Biochemist: How does a binder cover a greasy helical surface while accommodating the lysines and asparagines along its edge? That is the problem posed by this site on molybdopterin-guanine dinucleotide biosynthesis protein MobC, from Enterobacterales.

The target sequence is: MAAKQNKDIVVSFRLMRDEFSPFEQQIKESQLSRSAFFRKLALSKGDSINIEVKDTSKLLYLFNKSSNNINQLALKINSAHKKGIISERKYTLLLNALINIESLMKKAVEDAD

The starting 91-residue minibinder is: SKDELEERLKLLIKVLAAAIEPGEMSEEEINQIISDFAELFLAIYKKSSGGYDIDKLEKSLKELADEAEDEFVRKLARMMREKFRRLAREQ

Predicted complex (target, then binder):
């Protein structure tokens, strides 16, 4: 592999001891420095690593669309209540249900990250 | 949890049916709202630890779609089920 490039990019990271221990013997047997070992590992698996990319922007986008829909429904429920179409009790129950649904969705999105 | 998410999906359908008076929203607007929620719920299911089971999510709506007393609740449940099936085929 060609070692010379016009610009070097430094990559650094920290591992907990229990994260490093599985590699310790392999590094020793390879007779490579730690950095040389992990560089070789990264380059040999770069195209084949199955990285689960967090789809945070997509989930946030979908959540924001759903939150906007919930807000629109809340406005309709409020309008229906003011027009006398639904009782005060039903109005309160529907609004609480919408808030509960939004809270659950937010928690589920956060947990899925 | 997945079970809690399924329960909230059913509640959402019932709340939508109660909040939308006949004729206040076009079929297109209702379909867009259903589609938006379906996309979010499916995305959450796919990201949940331990995988997901779209068949379970779809079946959770089957009783509502087939047997709910309110015809509009049945309609919205059927719309949601169809959207889940379509999105699952695209994945």
């Amino acid at each position: 592999m060609a070692a010379k490039q016009n610009k070097d990019i430094v990559v650094s990271f920290r591992l907990m001891r229990d994260e490093f221990s599985p590699f310790e013997q392999q590094i020793k047997e390879s007779q490579l420095s730690r950095s040389a070992f992990f560089r070789k590992l990264a380059l040999s698996k770069g195209d084949s690593i199955n990285i689960e990319v967090k789809d945070t922007s997509k989930l946030l986008y979908l959540f924001n669309k759903s939150s906007n829909n919930i807000n629109q429904l809340a406005l309709k429920i409020n309008s229906a209540h003011k027009k006398g179409i639904i009782s005060e009790r039903k109005y309160t129950l529907l609004l609480n249900a919408l808030i509960n649904i939004e809270s659950l969705m937010k928690k589920a999105v956060e947990d899925a990250d | 949890s997945k079970d809690e998410l399924e329960e909230r999906l059913k509640l959402l359908i019932k709340v939508l049916a109660a909040a939308i008076e006949p004729g206040e929203m076009s079929e297109e607007e209702i379909n867009q709202i259903i589609s938006d929620f379906a996309e979010l719920f499916l995305a959450i299911y796919k990201k949940s630890s331990g995988g997901y089971d779209i068949d379970k999510l779809e079946k959770s709506l089957k009783e509502l779609a087939d047997e709910a007393e309110d015809e509009f609740v049945r309609k919205l449940a059927r719309m949601m089920r169809e959207k889940f099936r379509r999105l699952a085929r695209e994945q």

Structural biologist: Two binder helices share the job. The first lies against target L73, L94, I101 and L104, while the second covers target L62, F63 and M105 and reaches the polar K65 and N69. However plausible, all these structures and binding effects are computed, not measured. Each variant is compared with the baseline, the best design so far.

Biochemist: What does I33→Y/F37→K do to binding?

Structural biologist: It greatly weakens predicted binding. On the second helix, binder I33 rests against target N69, and F37 nestles among target S66, N69, I70 and M105. The variant has no reliable placement. Burying a lysine there is probably costly, though the tyrosine may contribute.

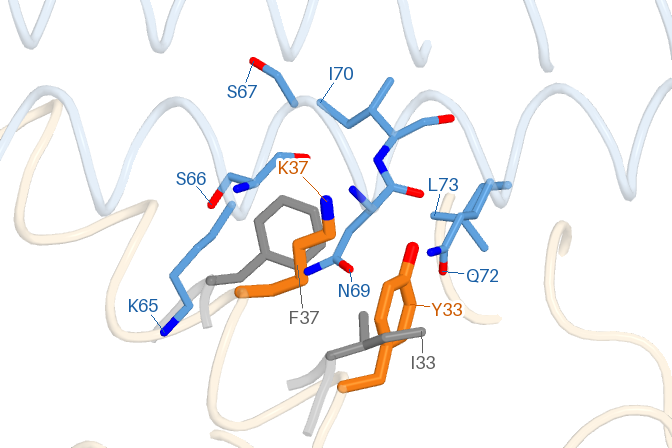
I33→Y/F37→K overlaid on the baseline pose, with old side chains gray, new ones orange, and target residues including S66, N69 and I70 blue. Here and below, any dashes link polar atoms that lie close in one sampled model; the discussion ignores those that don't recur across predictions.

Biochemist: Does E39→P/A43→I make the binder stickier?

Structural biologist: No, it is predicted to be far less sticky. Binder E39 touches target L62 and pairs with K65, while binder A43 grazes target L59 and L62. No convincing complex emerges afterward. Proline may disrupt the second helix, or isoleucine may crowd the interface.

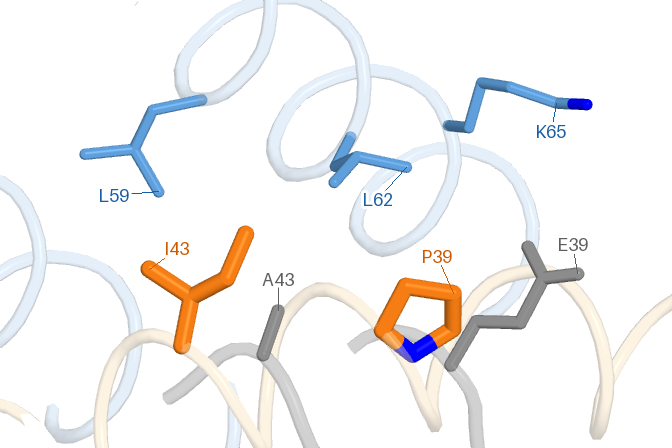
E39→P/A43→I beside target L59, L62 and K65.

Biochemist: What verdict would you give M25→L/L40→F?

Structural biologist: Neutral; predicted binding is flat. Either loop residue at binder position 25 leans on target K76. Phenylalanine at binder position 40 keeps leucine's contacts with target L62, F63 and M105 and adds L59, S66 and V109, yet the wider reach brings no evident benefit.

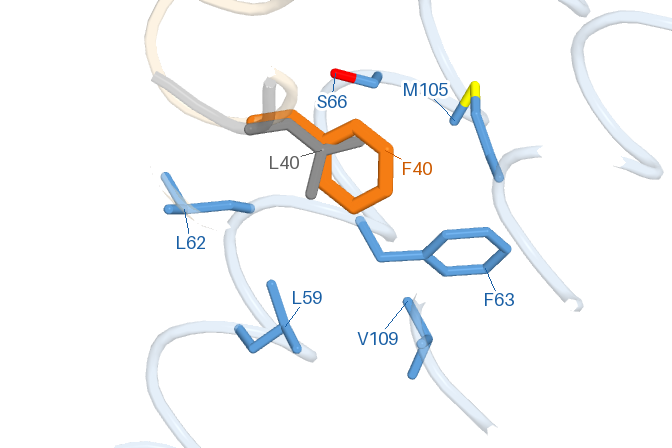
L40→F among target L59, L62, F63, S66, M105 and V109.

Biochemist: What's the binding outcome of D36→F/A43→V?

Structural biologist: A large predicted reduction. Binder D36 forms a salt bridge with target K65 and a hydrogen bond to N69, and phenylalanine can supply neither. That may be why the variant cannot be placed with confidence, although the valine near target L59 and L62 could share the blame.

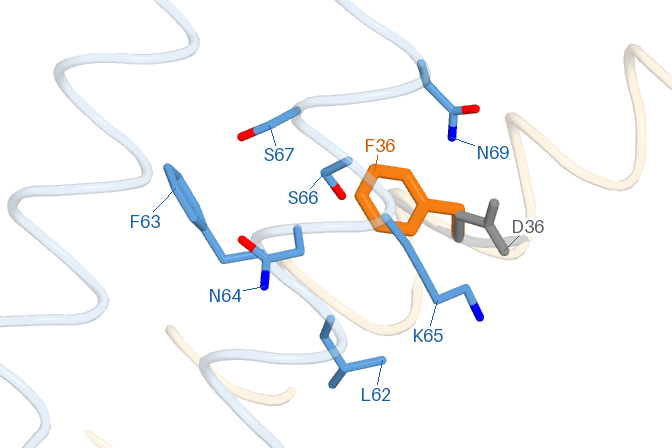
D36→F overlaid on the baseline pose, near target K65, S66 and N69.

Biochemist: Would R8→I bind any differently from the baseline?

Structural biologist: Yes, more strongly in the prediction, so it becomes the baseline. Both side chains at this first-helix position lie against target L104. With the partner unchanged, I infer that a compact hydrocarbon suits that leucine better than a flexible, charged arginine.

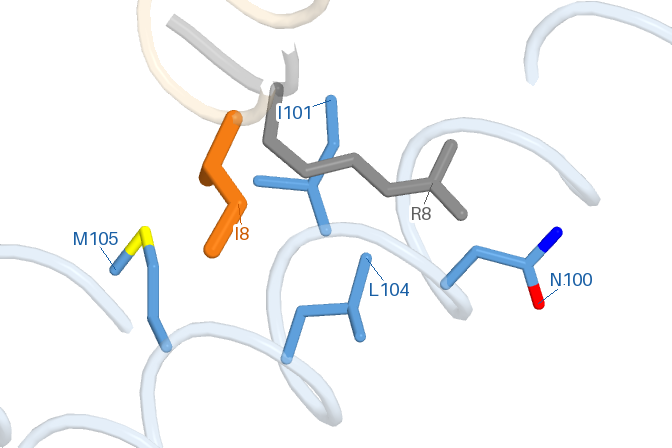
R8→I with target N100, I101, L104 and M105.

Biochemist: What does E39→L do to binding?

Structural biologist: Nothing notable; predicted binding holds steady. Leucine retains the contact with target L62 but gives up the salt bridge to K65. That charge pair appears dispensable, or hydrophobic contact makes up for it.

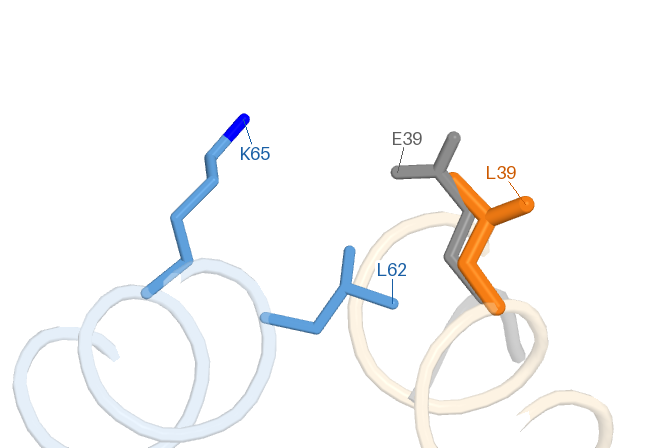
E39→L beside target L62 and K65.

Biochemist: Does L12→H/A18→E make the binder stickier?

Structural biologist: No, about equally sticky, as modelled. On the first helix, histidine takes over leucine's contact with target I101. Glutamate reaches target K90 and L94, where alanine only brushes L94. Binder E24 loses its backbone hydrogen bond to target K76, so gains and losses may cancel.

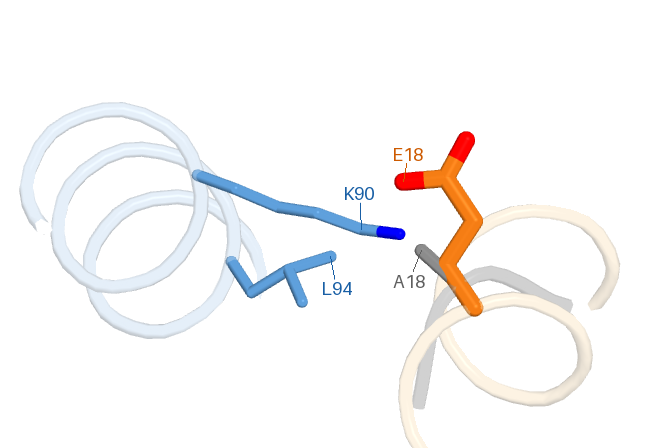
A18→E with target K90 and L94.

Biochemist: What's your verdict on L12→P/E21→D?

Structural biologist: Neutral; computed binding stays level. Proline still meets target I101, and aspartate skims target I85, whereas the glutamate has no consistent partner. Proline usually strains a helix, but the binder shifts, bringing its I8 against target I101 and its V15 against target L73, which may compensate.

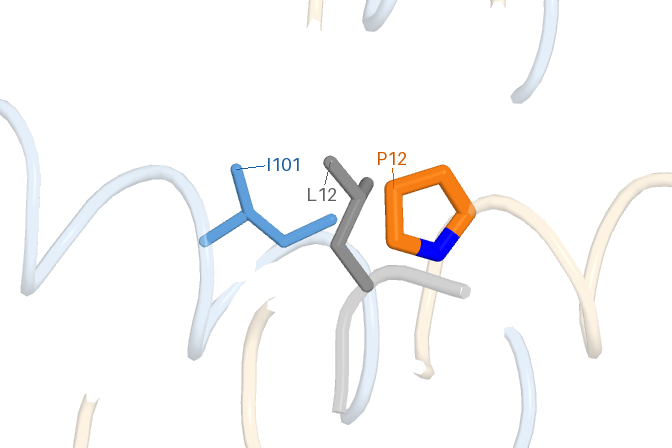
L12→P next to target I101.

Biochemist: What's the outcome of L16→V/L40→N?

Structural biologist: A steep drop in predicted binding, with no dependable bound arrangement. Binder L16 only grazes target L73, but binder L40 sits among target L62, F63 and M105. A polar amide in that oily patch is the likelier culprit, though the substitutions aren't separated.

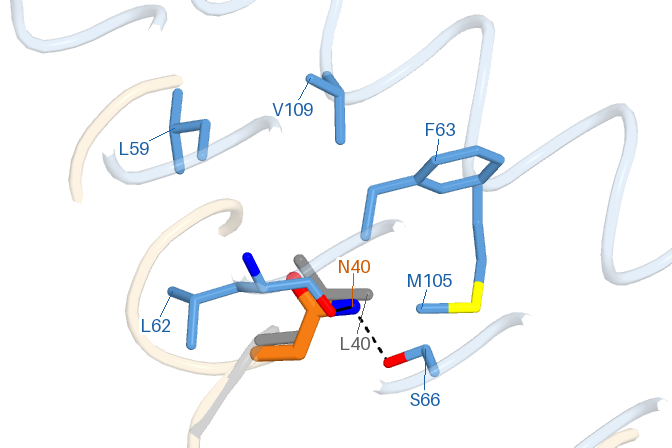
L40→N amid target residues including L62, F63 and M105.

Biochemist: Would I33→D change how the binder holds on?

Structural biologist: Yes, it is expected to bind far more weakly, and its position becomes uncertain. Although binder I33 lies against the polar target N69, aspartate is a poor replacement. It probably offers too little packing surface and pays heavily for shedding water.

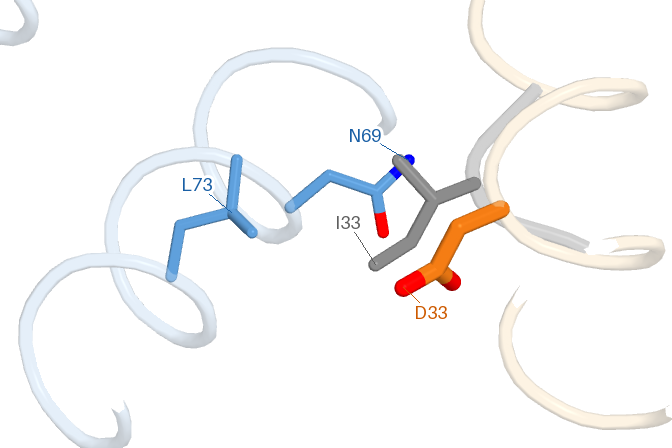
I33→D overlaid on the baseline pose, beside target N69 and L73.

Biochemist: What does L11→E/I44→T do to binding?

Structural biologist: It sharply weakens modelled binding. Binder L11 presses on target I101, which glutamate hardly reaches. Binder I44 covers target A108 and V109, while threonine keeps only A108. Each helix gives up hydrophobic contact, so both substitutions could matter.

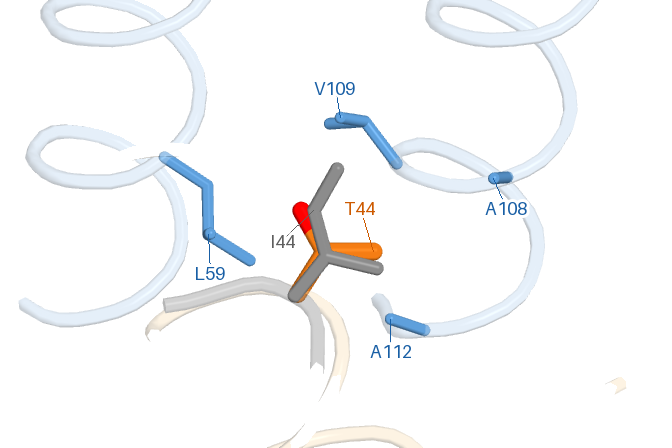
I44→T with target L59, A108, V109 and A112.

Biochemist: Does L12→I/A43→W make the binder stickier?

Structural biologist: No, less sticky, by prediction. Isoleucine keeps the contact with target I101. Tryptophan spreads over target D55, L59, L62 and A112, well beyond alanine's reach. However, binder L11 loses target I101 and binder F37 loses target M105, suggesting that added bulk unsettles existing packing.

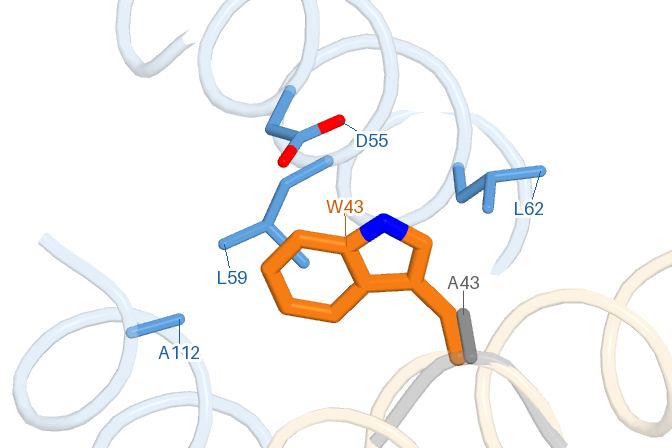
A43→W with target D55, L59, L62 and A112.

Biochemist: How would you judge D36→Y/K47→I?

Structural biologist: Very unfavourable; predicted binding falls a long way, leaving no trustworthy pose. In the baseline, binder D36 bonds with target K65 and N69, and binder K47 lies along target L59 and A112. Both aromatic replacements of D36 accompany large losses, hinting that its polar bonds matter, but neither comes alone.

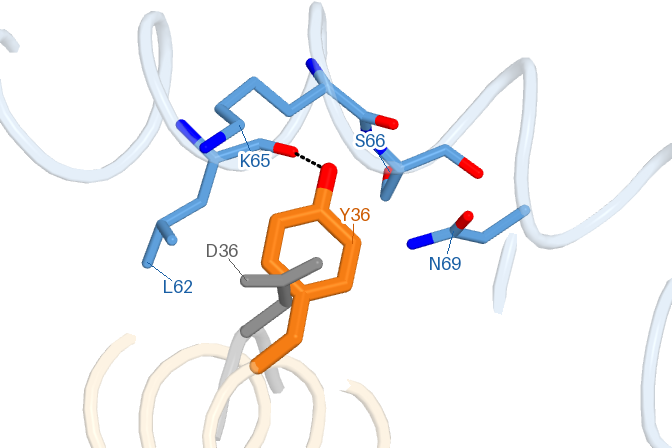
D36→Y near target L62, K65, S66 and N69.

Biochemist: What's the binding outcome of L40→I?

Structural biologist: A predicted reduction. Isoleucine keeps target L62 and M105 but loses F63, which both leucine and phenylalanine reach. Hydrophobicity alone seems insufficient here: branching next to the backbone probably gives a poorer fit.

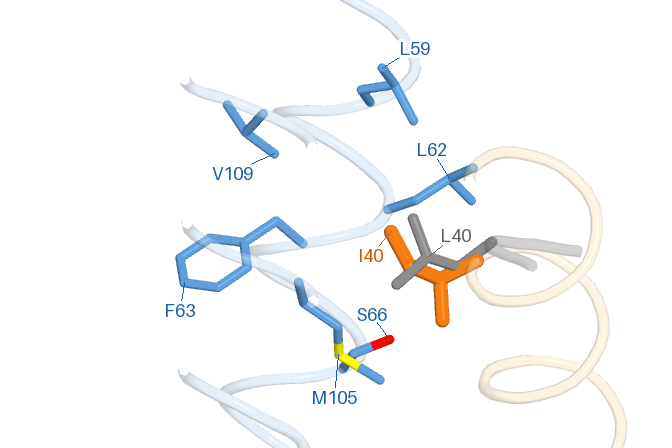
L40→I among target residues including L62, F63 and M105.

Biochemist: Would K14→F/E39→Q bind any differently from the baseline?

Structural biologist: Yes, more strongly, as computed, and both substitutions join R8→I in the baseline. On the first helix, binder K14 has no lasting partner, whereas phenylalanine settles onto target L94 and A97. Glutamine loses the salt bridge to target K65 and only skims L62. The new aromatic packing plausibly drives the gain, but its effect isn't isolated.

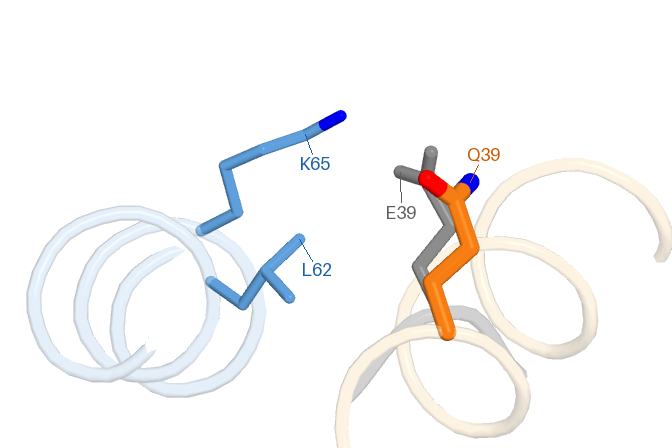
E39→Q beside target L62 and K65.

Biochemist: What does I8→L/I33→K do to binding?

Structural biologist: It weakens predicted binding. Leucine keeps target L104 and M105 and adds I101. Lysine stays against target N69 and hydrogen-bonds to it and Q72, but loses isoleucine's contact with target L73. The new bonds may not repay that lost hydrophobic packing, though the leucine could also contribute.

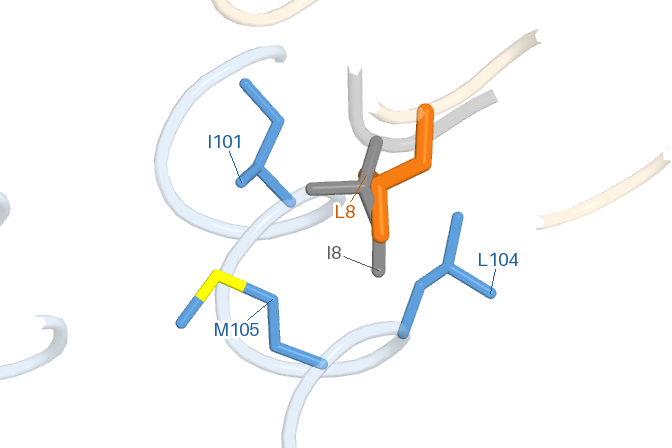
I8→L with target I101, L104 and M105.

Biochemist: Does A18→G/M25→R make the binder stickier?

Structural biologist: No, much less sticky in the prediction. Binder A18 rests on target L94, while glycine scarcely meets K90 or L94 and may loosen the helix. Binder M25 covers target L73 and K76, whereas arginine finds no stable contact, perhaps repelled by that lysine.

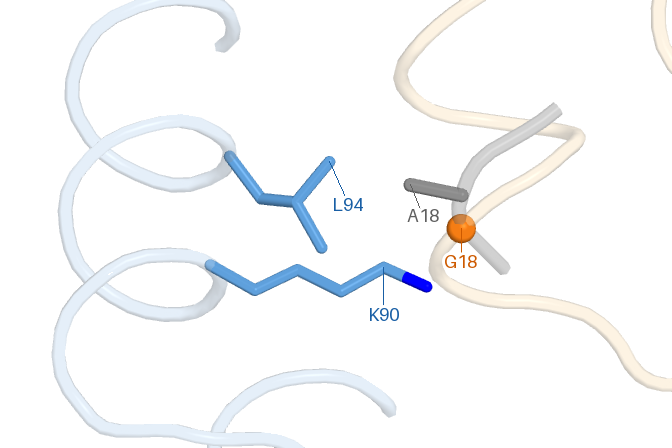
A18→G beside target K90 and L94.

Biochemist: What verdict would you give V15→W?

Structural biologist: Strongly unfavourable; modelled binding plunges. Valine fits against target L73 and L98, and tryptophan adds I70 and L94. Further along the first helix, though, binder E4 and E7 lose target K107 and L104, respectively. The large ring may lever that end away.

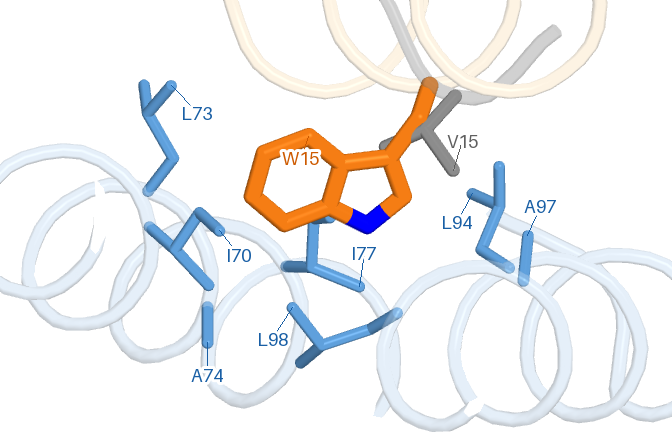
V15→W among target residues including I70, L73, L94 and L98.

Biochemist: What's the binding outcome of A19→L/K47→A?

Structural biologist: A predicted improvement, and both substitutions are kept. Binder A19 has no persistent contact in the baseline, while leucine reaches target K76 and I77. Binder K47 touches target D55 and A112 and forms a salt bridge with D113; alanine merely brushes target L59 and A112. Binder Y52 also gains a hydrogen bond to the backbone of target A108. Added packing, relief of crowding, or both could explain the gain.

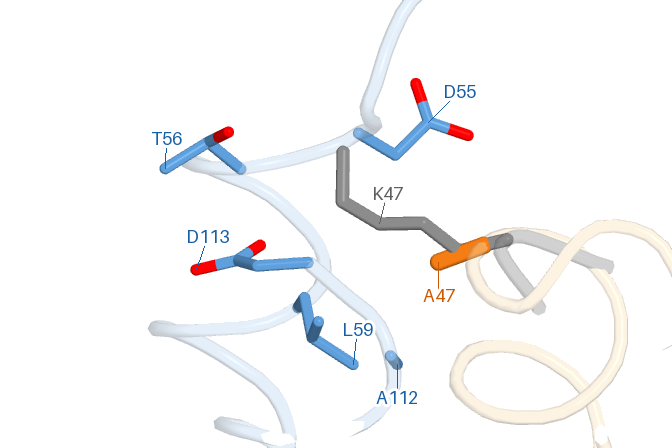
K47→A near target D55, L59, A112 and D113.

Biochemist: Which design comes out best overall?

Structural biologist: The one carrying R8→I/K14→F/A19→L/E39→Q/K47→A. It is predicted to bind far better than the start, with a confidently modelled interface.

Its sequence is: SKDELEEILKLLIFVLAALIEPGEMSEEEINQIISDFAQLFLAIYKASSGGYDIDKLEKSLKELADEAEDEFVRKLARMMREKFRRLAREQ

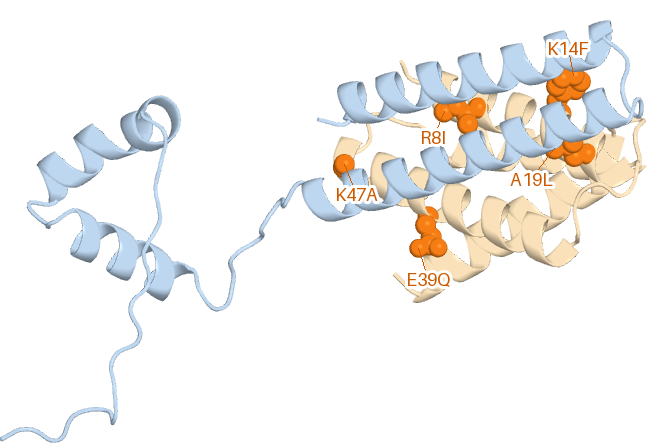
The whole final complex, with the target pale blue, the binder pale orange, and side chains that differ from the start as orange spheres.

Biochemist: So what does this target want from a binder?

Structural biologist: The predictions favour well-fitted hydrophobic side chains on both helices. On the first, binder I8 and L11 cover target L104 and I101, a modest V15 meets target L73 and L98, and A18 rests on target L94. Binder F14 and L19 extend that surface, though each arrives with another substitution. In the loop, binder position 25 appears to accept methionine or leucine.

On the binder's second helix, they favour nonpolar I33, F37 and I44, with leucine or phenylalanine at 40 to reach target F63. Binder D36 supplies the polar match to target K65 and N69, whereas salt bridges from binder positions 39 and 47 look optional, and position 12 is fairly tolerant.

They argue against charges at binder positions 11, 25, 33 and 37, polar residues at 40 and 44, aromatics at 36, glycine at 18 and proline at 39, although most of that evidence comes from paired substitutions. They also disfavour tryptophan at 15 or 43, where extra local contact comes with lost packing elsewhere.